# Fitting a Minibinder to a Greasy Surface of a Pseudomonas Phosphatase

A binder that covers exposed hydrophobic side chains must match their shape closely while keeping enough polar surface to stay soluble. Our target, a tyrosine specific protein phosphatases domain-containing protein from Pseudomonas, poses this problem at a mostly helical site where aromatic rings and leucines lie beside a proline-rich loop and a few polar groups.

The target sequence is: MLIRTCAHGVNPSIDDLTGPYPRIAFVSASNAMIVPQQVNHKLLLVGADDISMDAIPRLAQWALQLPAPFSNAFKRLYLHQSADSGYPAAPMAIEDALKILAFIDLHQRIRSQELIISCEYGKSRSVTVAGMLGPIMAFRSASEPHTPNAWVKHLMQVAMHKQSEVVEKW

The starting design, a three-helix minibinder of 64 residues, is: SLTKEEKIEILKEIIELAIEEAEQSGFKEMAEELREILEELRSNPNATYRGARDEVMAVYEKFA

This is the structural model for those sequences.
Amino acid sequence: MLIRTCAHGVNPSIDDLTGPYPRIAFVSASNAMIVPQQVNHKLLLVGADDISMDAIPRLAQWALQLPAPFSNAFKRLYLHQSADSGYPAAPMAIEDALKILAFIDLHQRIRSQELIISCEYGKSRSVTVAGMLGPIMAFRSASEPHTPNAWVKHLMQVAMHKQSEVVEKW
Amino acid sequence: SLTKEEKIEILKEIIELAIEEAEQSGFKEMAEELREILEELRSNPNATYRGARDEVMAVYEKFA
């Protein structure tokens, strides 16, 4: 399966994100995007803003990695608290990473030809996820390489480890 | 490193939000079970983060 990355701009509509290929779209966490939502078998929305790891307090980093349902509940608290400062935003939570892995696994199993990972500018969140899939999946970037988002990378690594842990505990 | 007190305070905030959401969705029994856990955390100095977290998880599984 070929992985592509691209930009989808600010506040895309569902129609803007709908196409012939499956897509994981990083969108703003404000209001509707607190929990990752699989709109259909071809579209996963992940409400997660491009927040650097250094800007996330250590207590918040810990809480965003709690098992479901706690990580998404804390993400909602984070979003509510940030809204009081004038611009609602929330970082990725561990459940977002687990849903991303599950969506990728689904499309590998059904032998989808391509999968698109996009974010607002196509340079950080999407490229970070695509880069972690690199050696086992061919991918093309629509933008130049940039410093990956360390928080997104960290959560994807934790999610991959949790999947191995669950399998081992069976 | 995070203290036990810090973890318990975050868990209380999470439970308060979960109660509000359960009530708004019409799940009154779930909200009441979550309130019992929250009251135990507020009133029992020997309550543990892990014990309360596991109780909240069990409520979610029961009403799933």
């Amino acid at each position: 399966m070929l992985i592509r990355t691209c930009a989808h701009g600010v506040n895309p509509s569902i129609d803007d994100l709908t196409g012939p290929y499956p897509r994981i779209a990083f969108v703003s966490a404000s209001n509707a995007m607190i929990v990752p939502q699989q709109v259909n078998h071809k579209l996963l929305l992940v409400g997660a803003d491009d927040i650097s790891m250094d800007a996330i307090p250590r207590l918040a980093q810990w809480a965003l990695q709690l098992p479901a349902p706690f990580s998404n509940a804390f993400k909602r608290l984070y979003l509510h608290q940030s809204a009081d400062s004038g611009y609602p935003a929330a970082p990725m939570a561990i459940e977002d990473a687990l849903k991303i892995l599950a969506f990728i696994d689904l499309h590998q199993r059904i032998r989808s030809q391509e999968l698109i990972i996009s974010c607002e500018y196509g340079k950080s969140r999407s490229v970070t996820v695509a880069g972690m899939l690199g050696p086992i999946m061919a991918f093309r970037s629509a933008s130049e390489p940039h410093t990956p988002n360390a928080w997104v990378k960290h959560l994807m690594q934790v999610a991959m480890h949790k999947q191995s842990e669950v399998v081992e505990k069976w | 490193s995070l203290t036990k007190e810090e973890k318990i305070e975050i868990l209380k905030e999470i439970i308060e939000l979960a109660i509000e959401e359960a009530e708004q969705s019409g799940f009154k029994e779930m909200a009441e079970e979550l309130r019992e856990i929250l009251e135990e955390l507020r009133s029992n100095p020997n309550a543990t983060y892990r014990g309360a977290r596991d109780e909240v998880m069990a409520v979610y599984e029961k009403f799933a």

Every structure and every verdict on binding here comes from computation, not from experiment.

Binder helix 1 runs along the site from target Leu59 and Trp62 to target Arg76 and Leu77, while helix 3 meets target Trp62, Pro69 and Phe70. Each mutant is made from the running best, initially the starting design, and compared with it. All mutations are in the binder, and target residues are always identified as such.

## The end of helix 3 and the start of helix 2

The first mutant changes tyrosine 60 to methionine, and it scores below the starting design. Tyr60 lies against target Pro69, whereas the mutant cannot be placed on the target with confidence. Aromatic rings often stack well on proline, and a flexible methionine may be a poor substitute for that flat face.

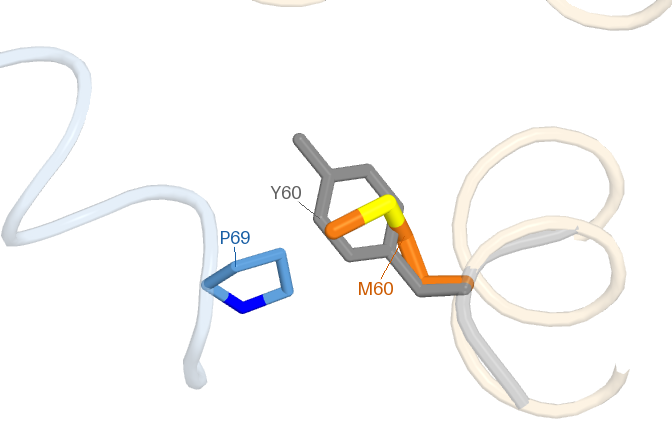
Tyrosine 60 to methionine is overlaid on the earlier pose near target Pro69, with the old side chain in gray, the new one in orange and the target in blue. Throughout, dashed lines are the polar contacts of just the one model drawn; the text counts only contacts that most of the models share.

Changing lysine 28 to glutamate leaves the design about level with the running best. Neither side chain makes a lasting contact with the target from this spot in helix 2, which probably explains why a full charge reversal matters so little. Lys28 stays.

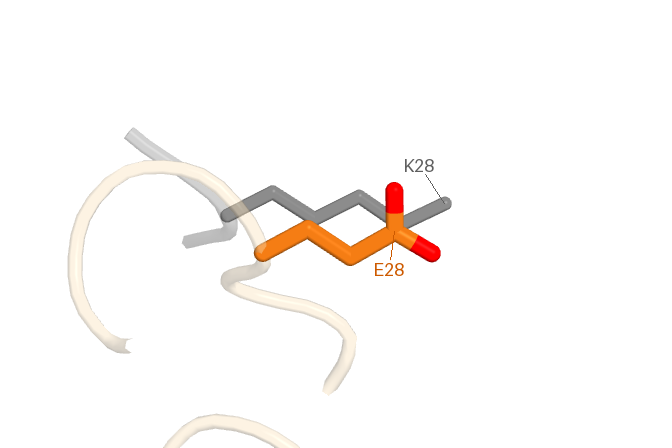
Lysine 28 to glutamate, with no target residue near enough to draw.

## Around target Trp62 and Phe70

The next mutant combines leucine 2 to methionine, lysine 7 to leucine and valine 56 to glycine. By the model, it is less likely to bind. In the running best, Leu2 in the opening loop touches target Leu59 and Trp62, Lys7 in helix 1 leans on the same tryptophan, and Val56 in helix 3 meets target Phe70. The mutant has no dependable pose. Glycine removes a side chain and tends to loosen a helix, making it a reasonable suspect, but the three effects cannot be separated.

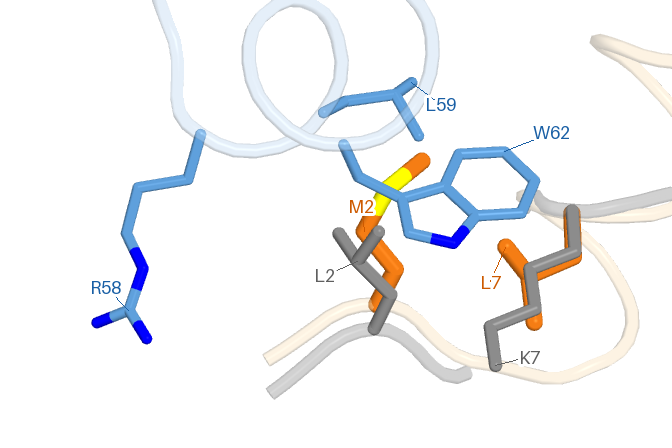
Leucine 2 to methionine and lysine 7 to leucine, overlaid on the earlier pose beside target Arg58, Leu59 and Trp62.

Methionine 57 to tyrosine, made alone, scores below the running best. Met57 reaches from helix 3 to target Pro69 and Phe70, and with tyrosine there the predicted complex becomes uncertain. A ring would seem a sensible partner for both target residues, so the contacts offer no clear explanation.

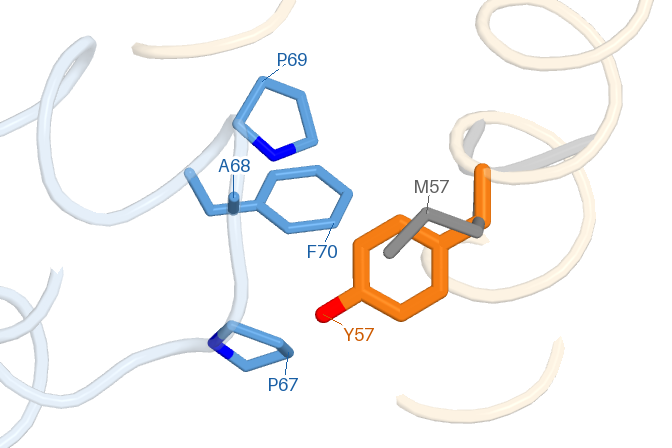
Methionine 57 to tyrosine, superimposed on the earlier pose with target Pro67, Ala68, Pro69 and Phe70.

Together, lysine 7 to tyrosine, leucine 11 to tyrosine and valine 56 to isoleucine make binding less likely in the model. Lys7 originally rests on target Trp62, while Leu11 and Val56 converge on target Phe70 from helices 1 and 3. All three replacements are bulkier and may crowd these rings, although no reliable pose is available to check this. The starting design remains the running best.

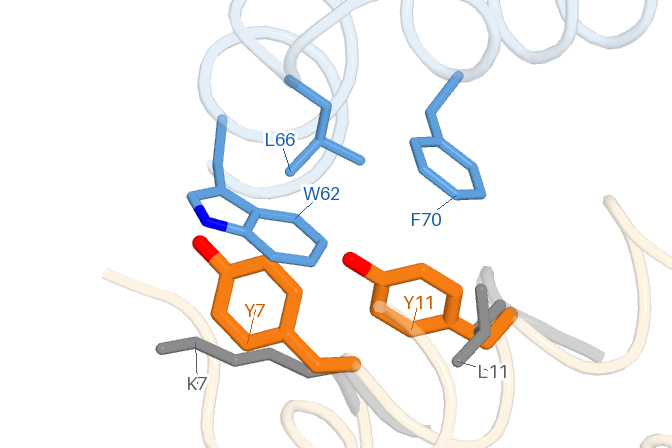
Lysine 7 to tyrosine and leucine 11 to tyrosine, set onto the earlier pose near target Trp62, Leu66 and Phe70.

## Helix 1 and the side facing target Pro69

A mutant carrying lysine 4 to glutamate, glutamate 20 to arginine and phenylalanine 27 to tyrosine scores above the starting design. Positions 4 and 20 lie in helix 1 and position 27 in the following loop, and none engages the target steadily before or after. The benefit may be internal, since a negative charge near a helix's beginning and a positive one near its end generally stabilize it. All three mutations are carried forward, with none singled out for credit.

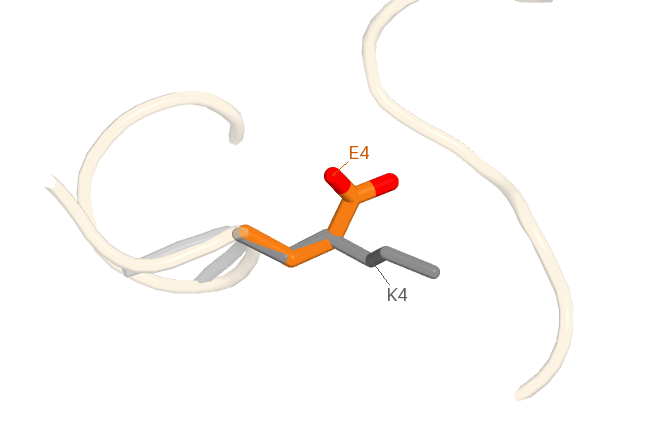
Lysine 4 to glutamate, with no target residue within drawing range.

With isoleucine 10 to threonine and tyrosine 60 to isoleucine, the design scores far below the running best. Ile10 nestles among target Leu59, Trp62 and Phe74, and Tyr60 covers target Pro69; the mutant finds no convincing placement. Threonine brings a smaller, polar group to a greasy cluster, and isoleucine takes the ring away from the proline. Either could account for much of the loss.

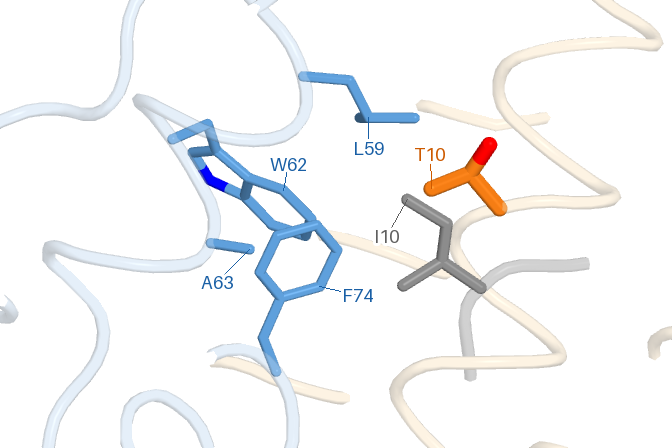
Isoleucine 10 to threonine among target Leu59, Trp62, Ala63 and Phe74.

Glutamine 24 to glutamate is next paired with methionine 57 to tyrosine, and the model rates this mutant more likely to bind. Position 24, late in helix 1, has no regular target partner in either form, while Tyr57 keeps methionine's contacts with target Pro69 and Phe70. Elsewhere, binder Leu17 gains target His80 and binder Ile14 loses target Phe70, suggesting a small shift in seating.

Both mutations join the running best. Because the same tyrosine scores below its parent when made alone, its value may depend on Glu24 or on the three mutations adopted in between. Alternatively, Glu24 may supply the gain itself.

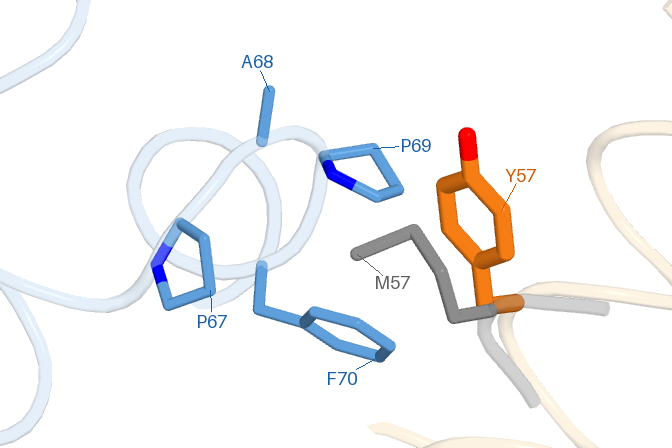
Methionine 57 to tyrosine beside target Pro67, Ala68, Pro69 and Phe70.

Combining arginine 53 to methionine with tyrosine 60 to tryptophan makes the design far less likely to bind, by the model. In helix 3, Arg53 lies against target Phe70 and Tyr60 against target Pro69, but the mutant's position is too uncertain to assign new contacts. Methionine lacks arginine's flat, charged tip, which can interact favorably with a ring. Tryptophan is still aromatic, so if position 60 contributes to the loss, tyrosine's size or hydroxyl group presumably matters too.

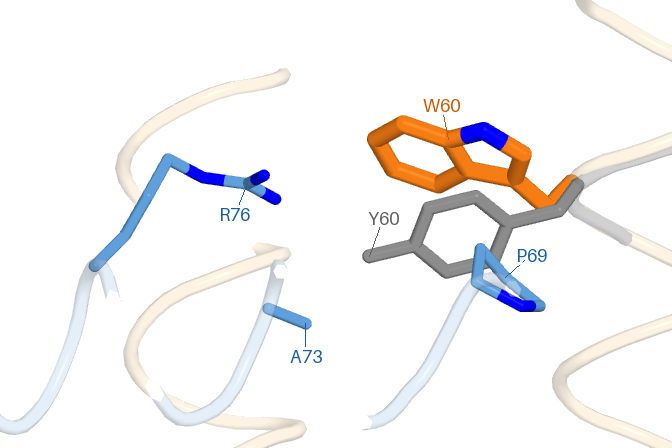
Tyrosine 60 to tryptophan, overlaid on the earlier pose with target Pro69, Ala73 and Arg76.

## The binder's body and the edges of the site

Isoleucine 8 to lysine, together with leucine 34 to phenylalanine, scores above the running best. Neither position 8 in helix 1 nor position 34 in helix 2 holds a target contact in either design, so the interface does not explain the result. Lysine may suit solvent better, or phenylalanine may fill space between the binder's helices. Both are kept.

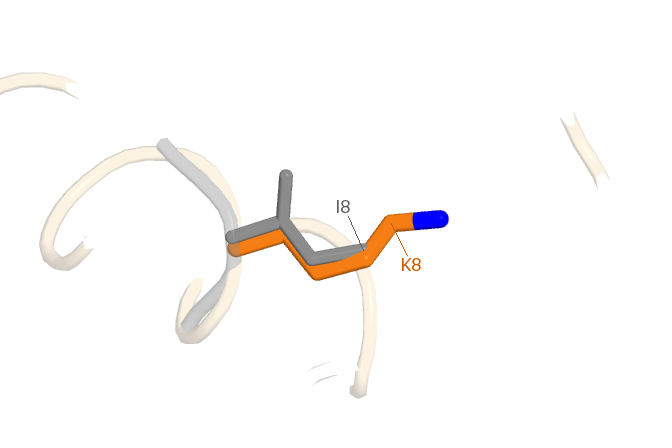
Isoleucine 8 to lysine, too far from the target for any of its residues to appear.

A mutant with glutamate 21 to aspartate and arginine 53 to isoleucine falls far below the running best. Glu21 in helix 1 forms a salt bridge with target Arg76, and Arg53 at this stage touches target Trp170 as well as Phe70. No trustworthy pose emerges after the change. Aspartate keeps the charge but is one carbon shorter and may not reach, while branched isoleucine has neither the length nor the charge of arginine.

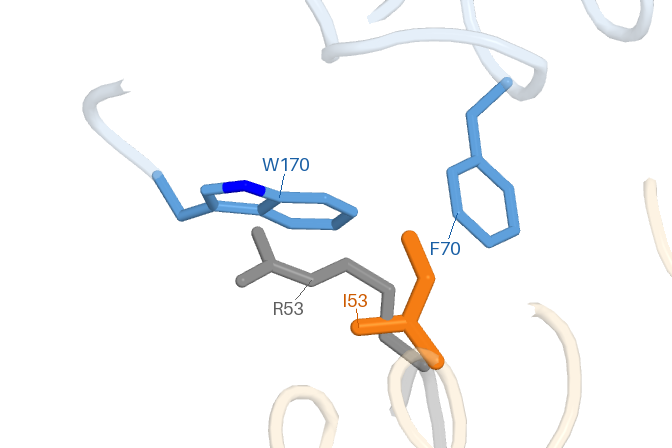
Arginine 53 to isoleucine, placed on the earlier pose near target Phe70 and Trp170.

The single mutation tyrosine 49 to methionine lowers the modelled likelihood of binding. Tyr49 in helix 3 sits against target Trp62, whereas Met49 contacts target Trp170 instead. A salt bridge between binder Glu6 and target Arg58 also disappears. Here the loss can be assigned to one position, and the likely lesson is that a hydrophobic chain does not replace a fitted contact between rings. Tyr49 is retained.

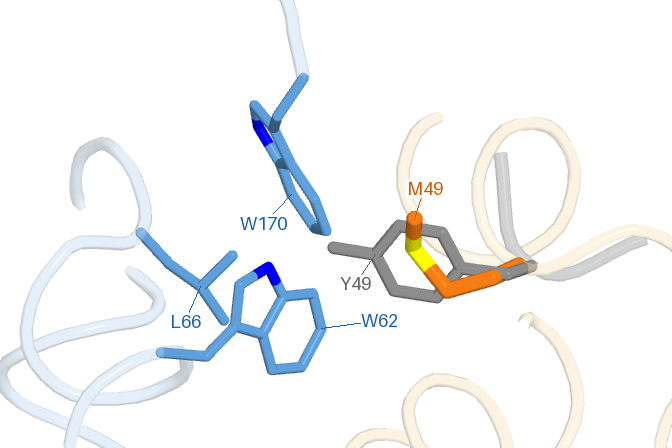
Tyrosine 49 to methionine with target Trp62, Leu66 and Trp170.

## The middle of helix 1 and the target's proline loop

Making isoleucine 14 to alanine alongside leucine 17 to lysine gives a mutant that scores far below the running best. Ile14 abuts target Phe74, and Leu17 fits against target Arg76, Leu77 and His80. The model cannot settle the mutant on the target. Alanine probably leaves a gap, and lysine brings a positive charge toward the target's arginine, though their shares of the damage are unknown.

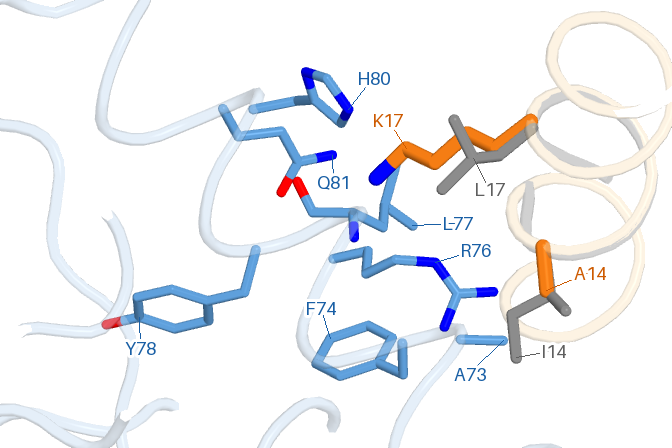
Isoleucine 14 to alanine and leucine 17 to lysine, overlaid on the earlier pose near target Phe74, Arg76, Leu77 and His80.

When arginine 20 to tyrosine accompanies tyrosine 57 to tryptophan, the model finds binding less likely. Position 20 still has no steady partner on the target. Trp57 keeps target Pro69 and Phe70 and extends to target Pro67, so a wider footprint does not guarantee a better design. The larger ring may fit awkwardly, or losing Arg20 may unsettle helix 1. Neither mutation is adopted.

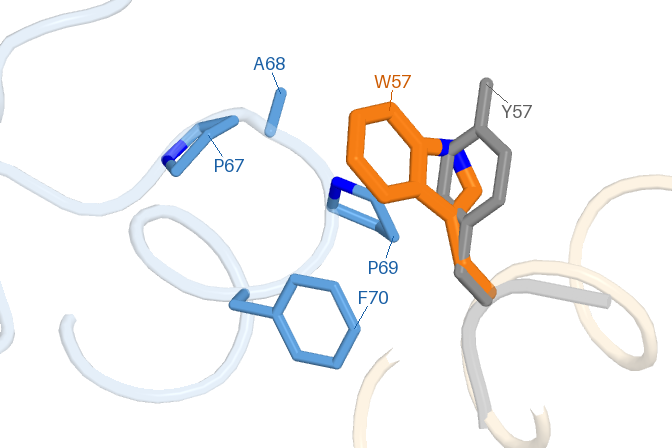
Tyrosine 57 to tryptophan next to target Pro67, Ala68, Pro69 and Phe70.

## Helix 2 and the charged rim

Glutamate 36 to alanine scores above the running best and is carried forward. This helix 2 position makes no persistent target contact with either side chain, so the effect appears indirect. Alanine strongly favors helices, and removing a charge may ease repulsion in a stretch rich in glutamate.

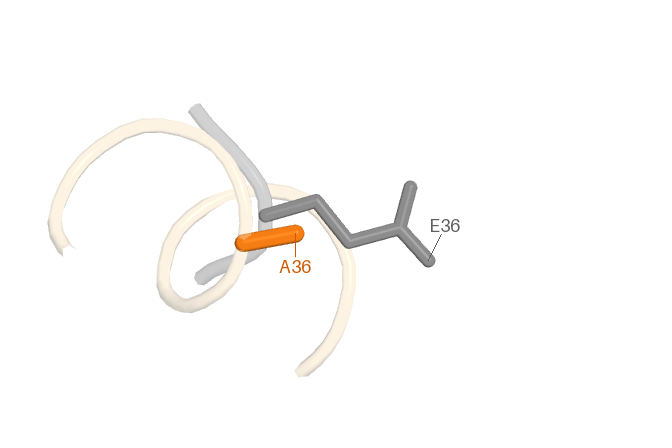
Glutamate 36 to alanine, with no target residue close enough to show.

Another mutant joins glutamate 6 to lysine, glutamate 21 to histidine and tyrosine 49 to phenylalanine. It is far less likely to bind, according to the model. Beforehand, Glu6 in helix 1 touches target Leu59, Glu21 lies along target Arg76 and pairs with its charge, and Tyr49 meets target Trp62. Afterward there is no reliable pose. Histidine cannot supply the negative charge for that salt bridge, lysine may repel target Arg58, and phenylalanine lacks a hydroxyl group; any of these could contribute.

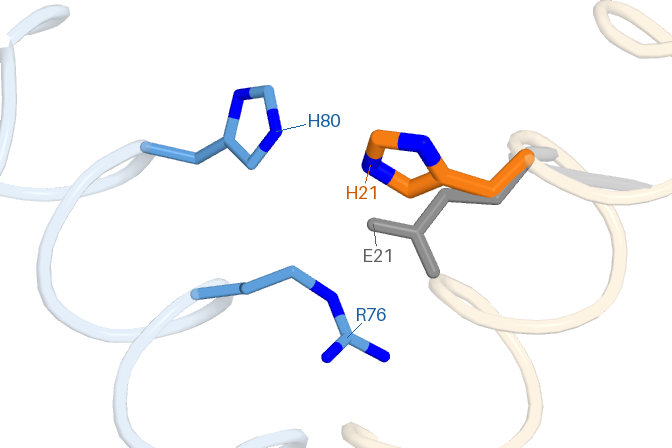
Glutamate 21 to histidine, superimposed on the earlier pose beside target Arg76 and His80.

## The whole interface

The best design overall is: SLTEEEKKEILKEIIELAIREAEESGYKEMAEEFRAILEELRSNPNATYRGARDEVYAVYEKFA

It carries lysine 4 to glutamate, isoleucine 8 to lysine, glutamate 20 to arginine, glutamine 24 to glutamate, phenylalanine 27 to tyrosine, leucine 34 to phenylalanine, glutamate 36 to alanine and methionine 57 to tyrosine. It scores far above the starting design, and its interface is predicted with confidence. Of the new residues, only Tyr57 steadily touches the target, which suggests that much of the gain comes from supporting an existing interface.

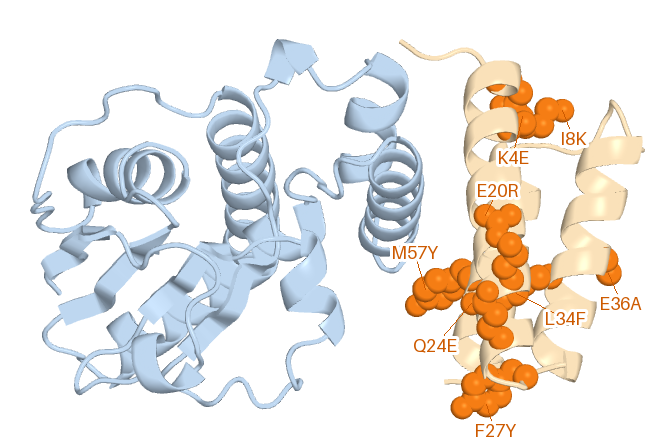
The final complex, with the target in pale blue, the binder in pale orange and the side chains that differ from the start as orange spheres.

The predictions favor a ridge of aliphatic side chains on helix 1: Ile10 among target Leu59, Trp62 and Phe74, Ile14 on target Phe74, and Leu17 against target Arg76, Leu77 and His80. At one end, binder Leu2, Glu6 and Lys7 help cover target Leu59 and Trp62. Farther along, Glu13 forms a hydrogen bond with target Gln81, and Glu21 offers a long acidic side chain to target Arg76.

On helix 3, they favor tyrosine at position 49 for target Trp62 and at position 60 for target Pro69, with Arg53 and Val56 around target Phe70. Position 57 accommodates methionine or tyrosine, apparently depending on the rest of the binder.

The predictions disfavor mutants that shrink the ridge or make it polar, shorten or neutralize Glu21, or replace Tyr49, Arg53 or Tyr60. Among these, only the two tyrosines are tested alone, so the other cautions rest on combined mutations. What the model favors for this target is a binder that preserves its fitted hydrophobic surface and flanking salt bridge, and is refined mainly at positions away from the contact face.